Mutating a minibinder against a CheW-like domain

The site on this CheW-like domain-containing protein from Bacillota posed a problem of mixed chemistry. Its surface, built mostly from strands, set nonpolar side chains among polar and charged ones, so a binder had to cover greasy patches without leaving the neighbouring polar groups short of partners.

Target sequence: MSVQLVVFALDEKEYGVDVSAVNGILRSKKFSIQPIPGAPKILEGIINLRGQVNYIFNLRTKFGLAKKELSDESKFIMLNAHESTTGCIVDEVTDIVKLEESDMQPSPAFVCGDKTNYIKGIGKIGERMVVILNPEVMLSIEEYETIGNPAGG

Starting minibinder, 89 residues: GPTTATYEEADVKITAEYIEEDNLVNLVYERKVKGEIETYTAEVNLDEVALEDNAILVVKGPEFTILLDVEKDEDGEYSLTIMKFIDNQ

Computed backbone of the complex, before any changes:
Amino acid sequence: MSVQLVVFALDEKEYGVDVSAVNGILRSKKFSIQPIPGAPKILEGIINLRGQVNYIFNLRTKFGLAKKELSDESKFIMLNAHESTTGCIVDEVTDIVKLEESDMQPSPAFVCGDKTNYIKGIGKIGERMVVILNPEVMLSIEEYETIGNPAGG
Amino acid sequence: GPTTATYEEADVKITAEYIEEDNLVNLVYERKVKGEIETYTAEVNLDEVALEDNAILVVKGPEFTILLDVEKDEDGEYSLTIMKFIDNQ
Repeated sequence: MSVQLVVFALDEKEYGVDVSAVNGILRSKKFSIQPIPGAPKILEGIINLRGQVNYIFNLRTKFGLAKKELSDESKFIMLNAHESTTGCIVDEVTDIVKLEESDMQPSPAFVCGDKTNYIKGIGKIGERMVVILNPEVMLSIEEYETIGNPAGG
Repeated sequence: GPTTATYEEADVKITAEYIEEDNLVNLVYERKVKGEIETYTAEVNLDEVALEDNAILVVKGPEFTILLDVEKDEDGEYSLTIMKFIDNQ
């Protein structure tokens, strides 16, 4: 069993999503993101793509990383894992890679608990490590709102 | 005018060509196996990919996967770059 990932960077750390989940990759400088008042902070806003609204999420906010201004290298990774048209901001798209099952380790249960269920595992590419994301849930708003207090809810 | 890109390694050659008439990119993948050339093709219809000016496309086929950078310059001319390649064999 092998997987193929689009590899991207946030703060010099590499993440990957299955190539089959990627609808396309856009240069962020070509778009103006329109914020939605009152939306969760992880939702950066919307863009107009061929006359259709696309929702753009900020993975830095989801991962608790410091805010960063968009640069010429910034990209939107557009996903087809939801019925809605969604994408996310990344610092740079660096690679596509093929990983065999032996190059991957599933996330331990303590990592994949209620707080990080969007991580499928860790891949190794020579000296590089890639955090493999689950495209079905990596942009879900509901999970961010439930990660706080575990009080039975 | 015609816009092309070529990626080449020891046993592999990939050519991408923009076909203005059909607004598509034609991809030809050639692999040398035991002294013989195996040839595979794929097409990317730019009207179907829901992208406006330019994008980096993931083109996944049975024989190969590539990152294809499709840019449109100020004069309306397309520029293609094969950024990365995976042989699916």

All structures and effects on binding described here came from computation, and none was measured.

In the starting model, the binder's fifth strand met the target through a backbone-to-backbone hydrogen bond between binder I56 and target I25, while binder V58 rested against target V19 and V22. From the sixth and seventh strands, binder L67 and I86 covered target I96, and binder D69 and E71 formed salt bridges with target R27. The loop before the fifth strand ran past target L49 and R50. Each mutant was made from the incumbent, the best design so far, and compared with it.

A50P scored above the starting design. Alanine at this binder loop position had only grazed target L49, whereas proline packed against both L49 and N23. The proline ring adds nonpolar surface and restricts the backbone, and either property could have helped seat the loop. This mutant became the incumbent.

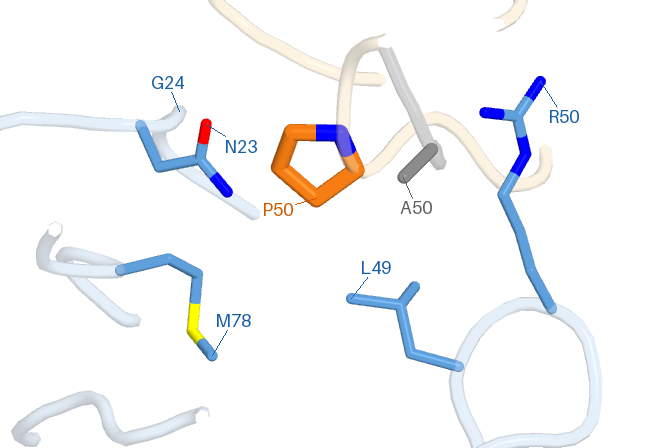
Binder mutation A50P, with the old side chain in gray, the new one in orange, and target N23, G24, L49, R50 and M78 in blue. These views use one predicted model apiece and draw its polar contacts as dashes; the text follows the consensus of the predictions, so the two can differ.

For A55E/K60R, both in the fifth strand, predicted affinity was much lower. Binder E55 packed against target L26 and formed a salt bridge with R50, and binder R60 lay against target V19, where the old residues had made only glancing contacts. However, binder P50 lost target N23, and binder E52 lost target F31 and L49. The disturbance to the loop may have outweighed the gains, and the pair was dropped.

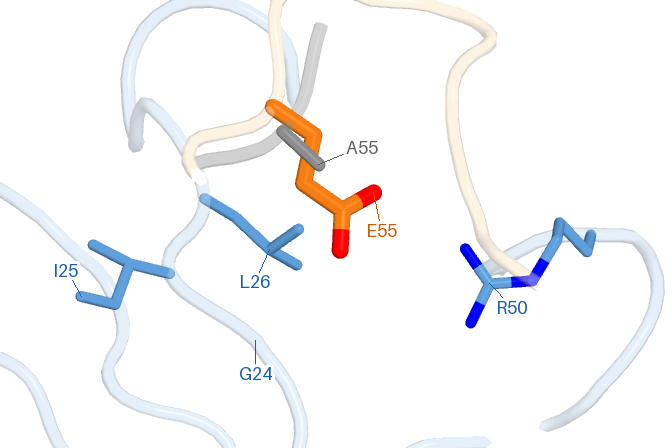
Binder mutation A55E beside target G24, I25, L26 and R50.

V49D had a negative predicted effect and was not kept. This binder loop residue retained its backbone hydrogen bond to target R50, but its neighbours shifted. Binder L51 gained packing on target N23, G24 and L26, while binder P50 left target N23 and binder E52 left target F31 and L49. The cost seemed to lie in how the loop sat.

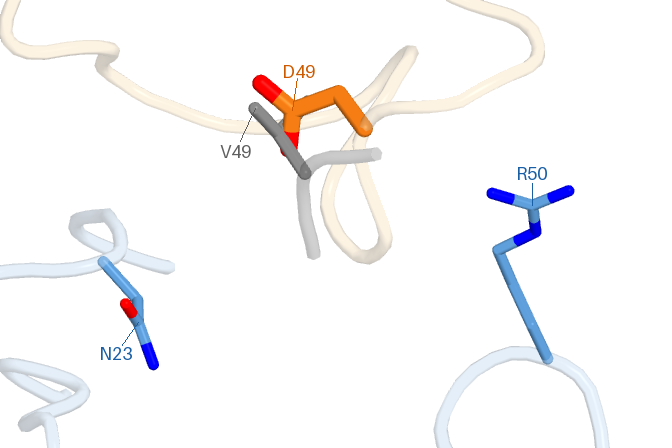
Binder mutation V49D with target N23 and R50.

D69E/N88S scored below the incumbent. In the sixth strand, binder E69 preserved the salt bridge to target R27, and near the C-terminus, binder S88 preserved the hydrogen bonds to target Q4 and K98. Elsewhere, binder K84 gained a salt bridge to target D95, and binder E52 came away from target L49. The contacts at the mutated positions did not explain the decline.

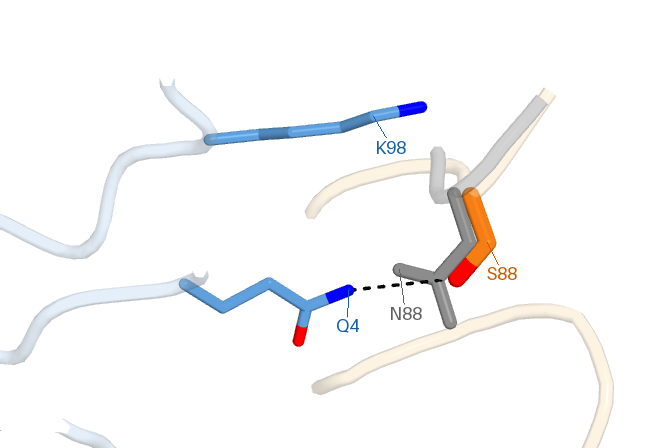
Binder mutation N88S with target Q4 and K98.

With L46Y/D87W, predicted affinity was lower. Binder L46 had made a backbone hydrogen bond from the loop to target R50, but tyrosine merely brushed target N23. In the seventh strand, binder W87 stayed at the fringe of the interface, as the aspartate had. Binder V49 also replaced P50 against target N23. Neither aromatic ring found appreciable packing to offset the lost bond.

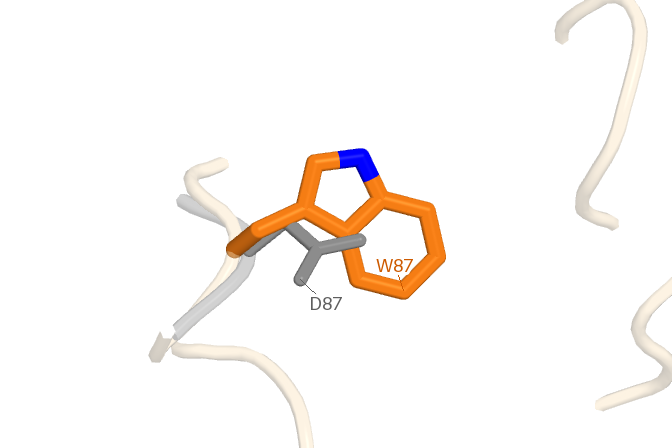
Binder mutation D87W, with no target residue near enough to be drawn.

L51F/L67I scored far below the incumbent. Binder F51 kept the leucine's backbone hydrogen bond to target R50 and spread over target N23, G24, L26, L49 and M78, while binder I67 still covered target I96. Yet binder P50 lost target N23, and binder E52 lost target L49. The ring may have displaced its loop neighbours, although a cost from the beta-branched isoleucine could not be excluded.

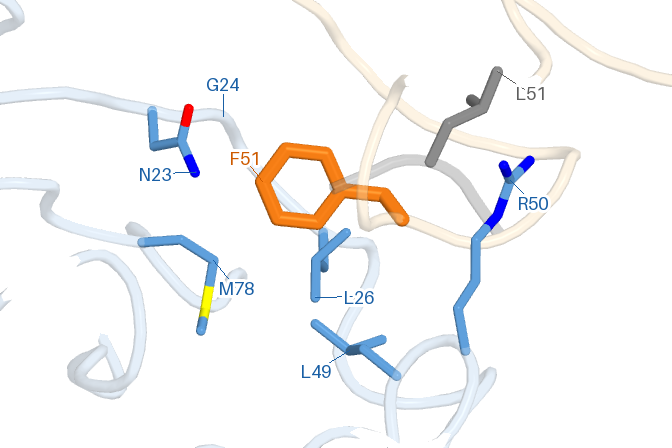
Binder mutation L51F among target N23, G24, L26, L49, R50 and M78.

The predicted effect of L46Y/D69W was strongly negative. The mutant could not be placed reliably on the target, so its contacts were unknown. Tryptophan could not reproduce the salt bridge from binder D69 to target R27, a plausible cause, but L46Y had already appeared in a lower-scoring mutant and may have contributed.

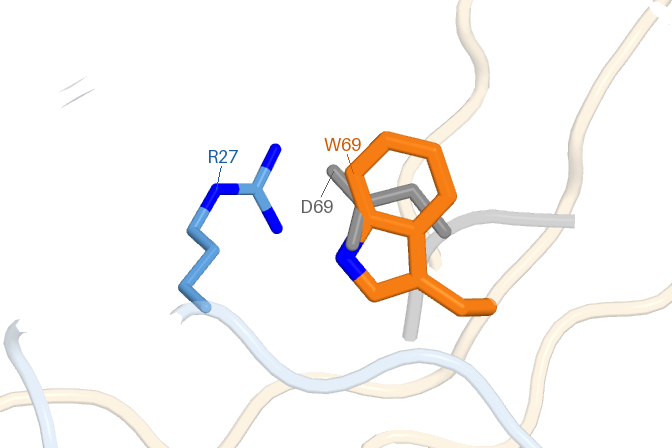
Binder mutation D69W near target R27, with the mutant overlaid on the earlier design's pose.

P50N/L51E scored below the incumbent. Binder N50 lay against target R50, whereas proline had covered target N23 and L49. Binder E51 lost the leucine's backbone hydrogen bond to target R50 and found no lasting partner. Binder E52 also left target L49, and binder V58 left target V22. Two polar residues here probably suited the nonpolar surface around target L49 poorly.

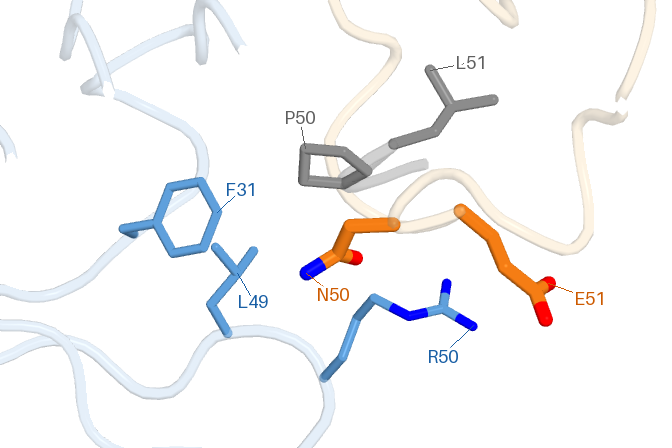
Binder mutations P50N/L51E with target F31, L49 and R50, the old binder overlaid on the new pose.

D47N/V58D gave much lower predicted affinity and no dependable model of the complex. Binder D47 had bonded to target R50 through its backbone, which asparagine could in principle still do. Binder V58 had packed against target V19 and V22, and burying a carboxylate against valines is costly. V58D was therefore the likelier cause, though it was not tested alone.

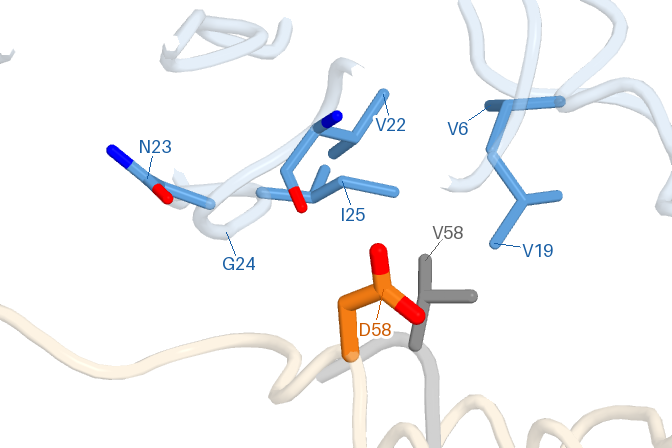
Binder mutation V58D with target V6, V19, V22, N23, G24 and I25.

For P2Y/N54D, predicted affinity was higher, and both mutations were carried forward. Binder position 2 had no persistent contact with the target before or after. In the loop, binder N54 had only skimmed target L26, R27 and K30, but aspartate formed salt bridges with both basic residues and a backbone hydrogen bond to R27. Binder L51 also settled against target N23, L49 and M78. The new charge pairing was the most plausible source of the gain, though a contribution from P2Y remained possible.

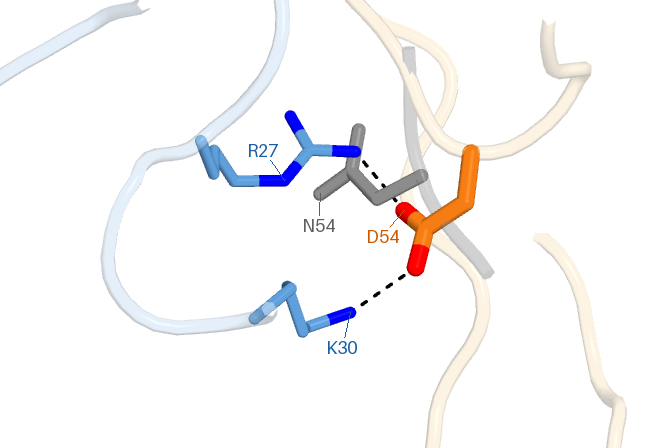
Binder mutation N54D with target R27 and K30.

L51F/D54W scored far below the new incumbent. Binder W54 leaned on target R27 but gave up the hydrogen bond and both salt bridges. Binder F51 kept its backbone bond to target R50 without the leucine's packing on target N23, L49 and M78, and binder E52 left target L26 and L49. New backbone bonds from binder L46, D47 and V49 to target R50 apparently could not compensate.

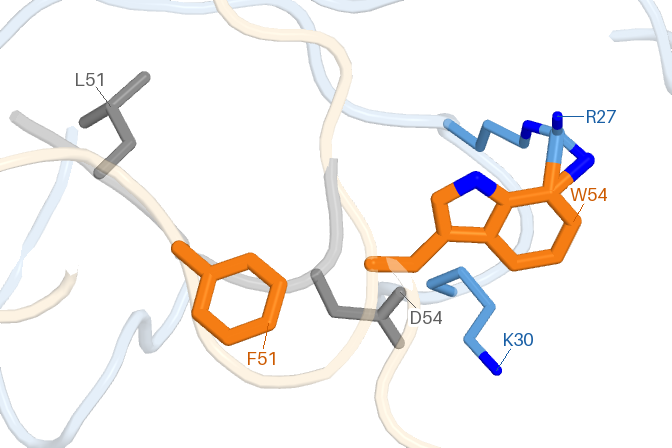
Binder mutations L51F/D54W with target R27 and K30, the old binder overlaid on the new pose.

T15I/K84D had a positive predicted effect and became the incumbent. Binder position 15, in the second strand, stayed out of the interface. In the seventh strand, binder D84 packed against target D95 and I96 as lysine had, and added a hydrogen bond to the I96 backbone. That bond may have outweighed the like charge of nearby target D95 and the loss of contacts with target V22 and K98. Isoleucine suits strands, so T15I might also have helped indirectly.

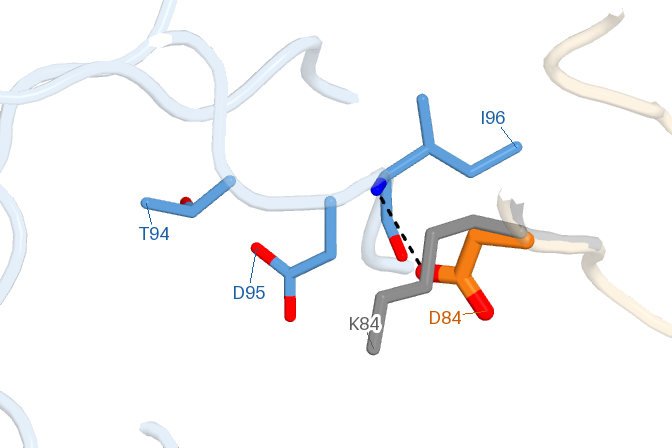
Binder mutation K84D with target T94, D95 and I96.

D84S left predicted affinity essentially unchanged, and the incumbent kept its aspartate. Binder S84 retained the hydrogen bond to the backbone of target I96 and removed the like charge beside target D95, but no longer packed against I96. The tie suggested that a short side chain able to reach the target backbone mattered more here than a negative charge.

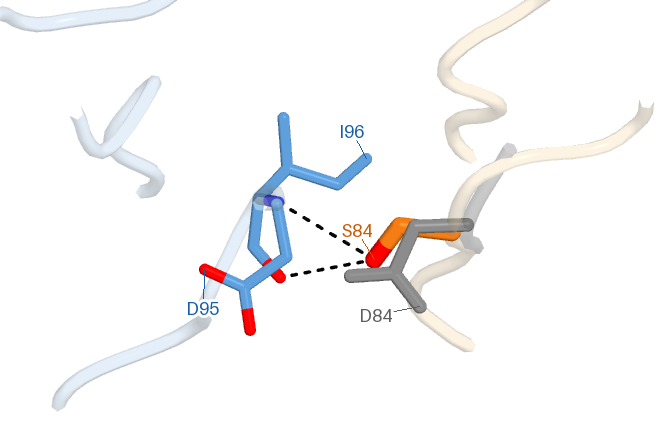
Binder mutation D84S with target D95 and I96.

With L51K/E52D, predicted affinity was much lower. Binder L51 had nestled among target N23, L49, M78 and T85, and lysine held none of those contacts. Binder E52 had lain across target L26 and L49 while pairing with R50, but the shorter aspartate only grazed target K30. Binder P50, D53 and D54 each lost a contact too, suggesting that the pair had loosened this whole stretch of loop.

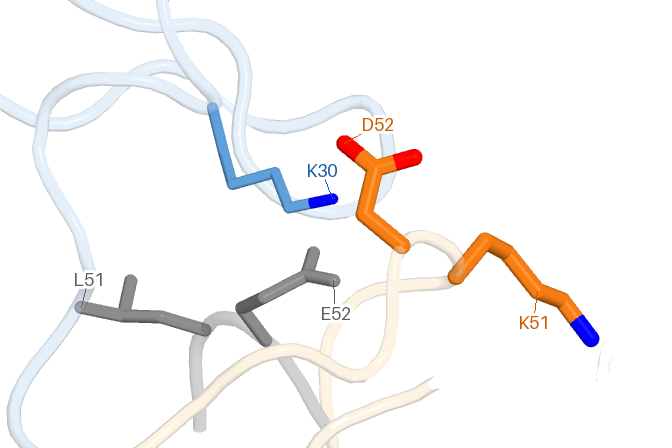
Binder mutations L51K/E52D with target K30, the old binder overlaid on the new pose.

E52R scored far below the incumbent. Arginine replaced the salt bridge to target R50 with a close approach of positive charges, and the packing on target L26 and L49 disappeared. Binder D54 and V70 lost their backbone hydrogen bonds to target R27, although binder E71 gained a salt bridge to it. This single mutation showed that position 52 mattered, probably for both charge and packing.

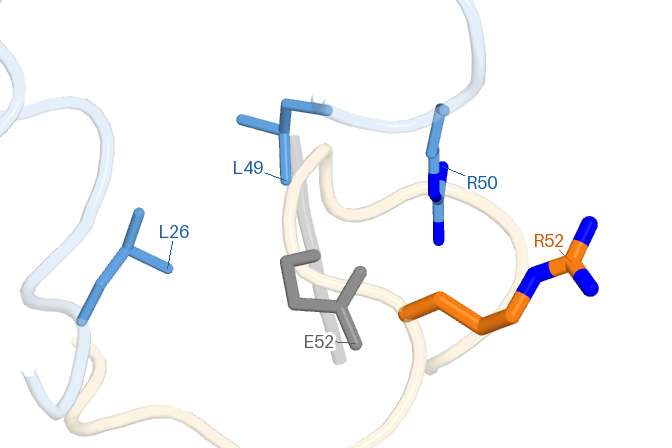
Binder mutation E52R with target L26, L49 and R50.

The predicted effect of D54K was strongly negative, and no trustworthy arrangement of the complex emerged. Binder D54 had paired with target R27 and K30, both of which a lysine would be expected to repel. Together with the asparagine and tryptophan variants, this pointed to a preference for an acid at this position.

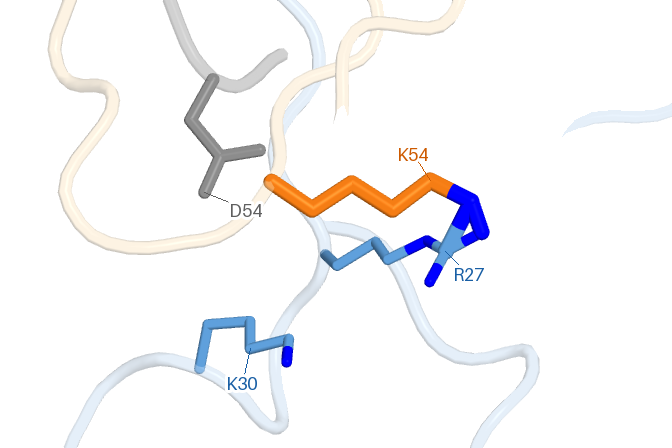
Binder mutation D54K with target R27 and K30.

L51S/T65I gave lower predicted affinity. Binder S51 gave up the leucine's packing and made only slight contact with target L26, F31 and R50. In the sixth strand, binder I65 touched target Q4 and I96 but lacked the threonine's hydrogen bond to Q4. Binder E52 left target L26 and L49, and target R50 traded its salt bridge with binder D53 for backbone bonds to binder L46, D47 and V49. Either mutation could have contributed to the decline.

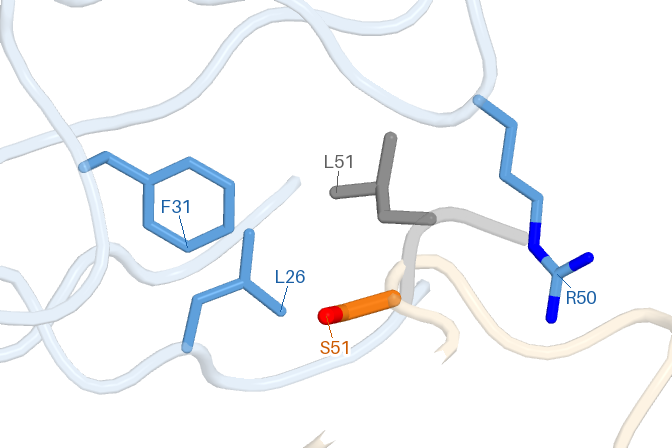
Binder mutation L51S with target L26, F31 and R50, the old binder overlaid on the new pose.

The best design overall carried P2Y/T15I/A50P/N54D/K84D. It scored far above the starting minibinder, and its interface was modelled with confidence.

Final sequence: GYTTATYEEADVKIIAEYIEEDNLVNLVYERKVKGEIETYTAEVNLDEVPLEDDAILVVKGPEFTILLDVEKDEDGEYSLTIMDFIDNQ

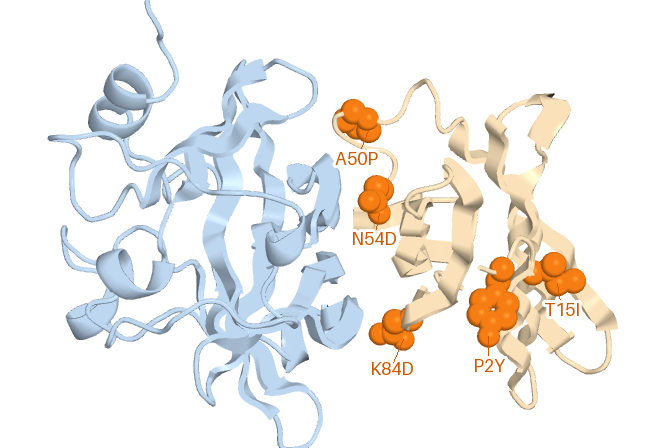
The whole final complex, with the target in pale blue, the binder in pale orange, and the side chains that differ from the start as orange spheres.

The predictions favored a binder whose loop at positions 50 to 54 combined nonpolar packing with negative charge. Proline at 50 rested on target N23, and leucine at 51 covered target N23, L49, M78 and T85. Binder E52 and D53 paired with target R50, and binder D54 with target R27 and K30. Along the strands, the favored design kept aliphatic residues at 56, 58, 67 and 86 over target I25, V19 and I96, an acid at 69 for target R27, and polar groups at 65 and 88 for target Q4, though none of these was varied alone. At binder position 84, aspartate and serine served about equally, each bonding to the backbone of target I96.

The clearest thing to avoid was positive charge at binder position 52 or 54. Mutants with an aromatic or polar residue at 51, tryptophan at 54 or 69, or aspartate at 58 also scored lower, always alongside a second mutation. Acids were not favored everywhere, as V49D showed, and new contacts did not raise predicted affinity when binder P50 and E52 lost their packing in exchange.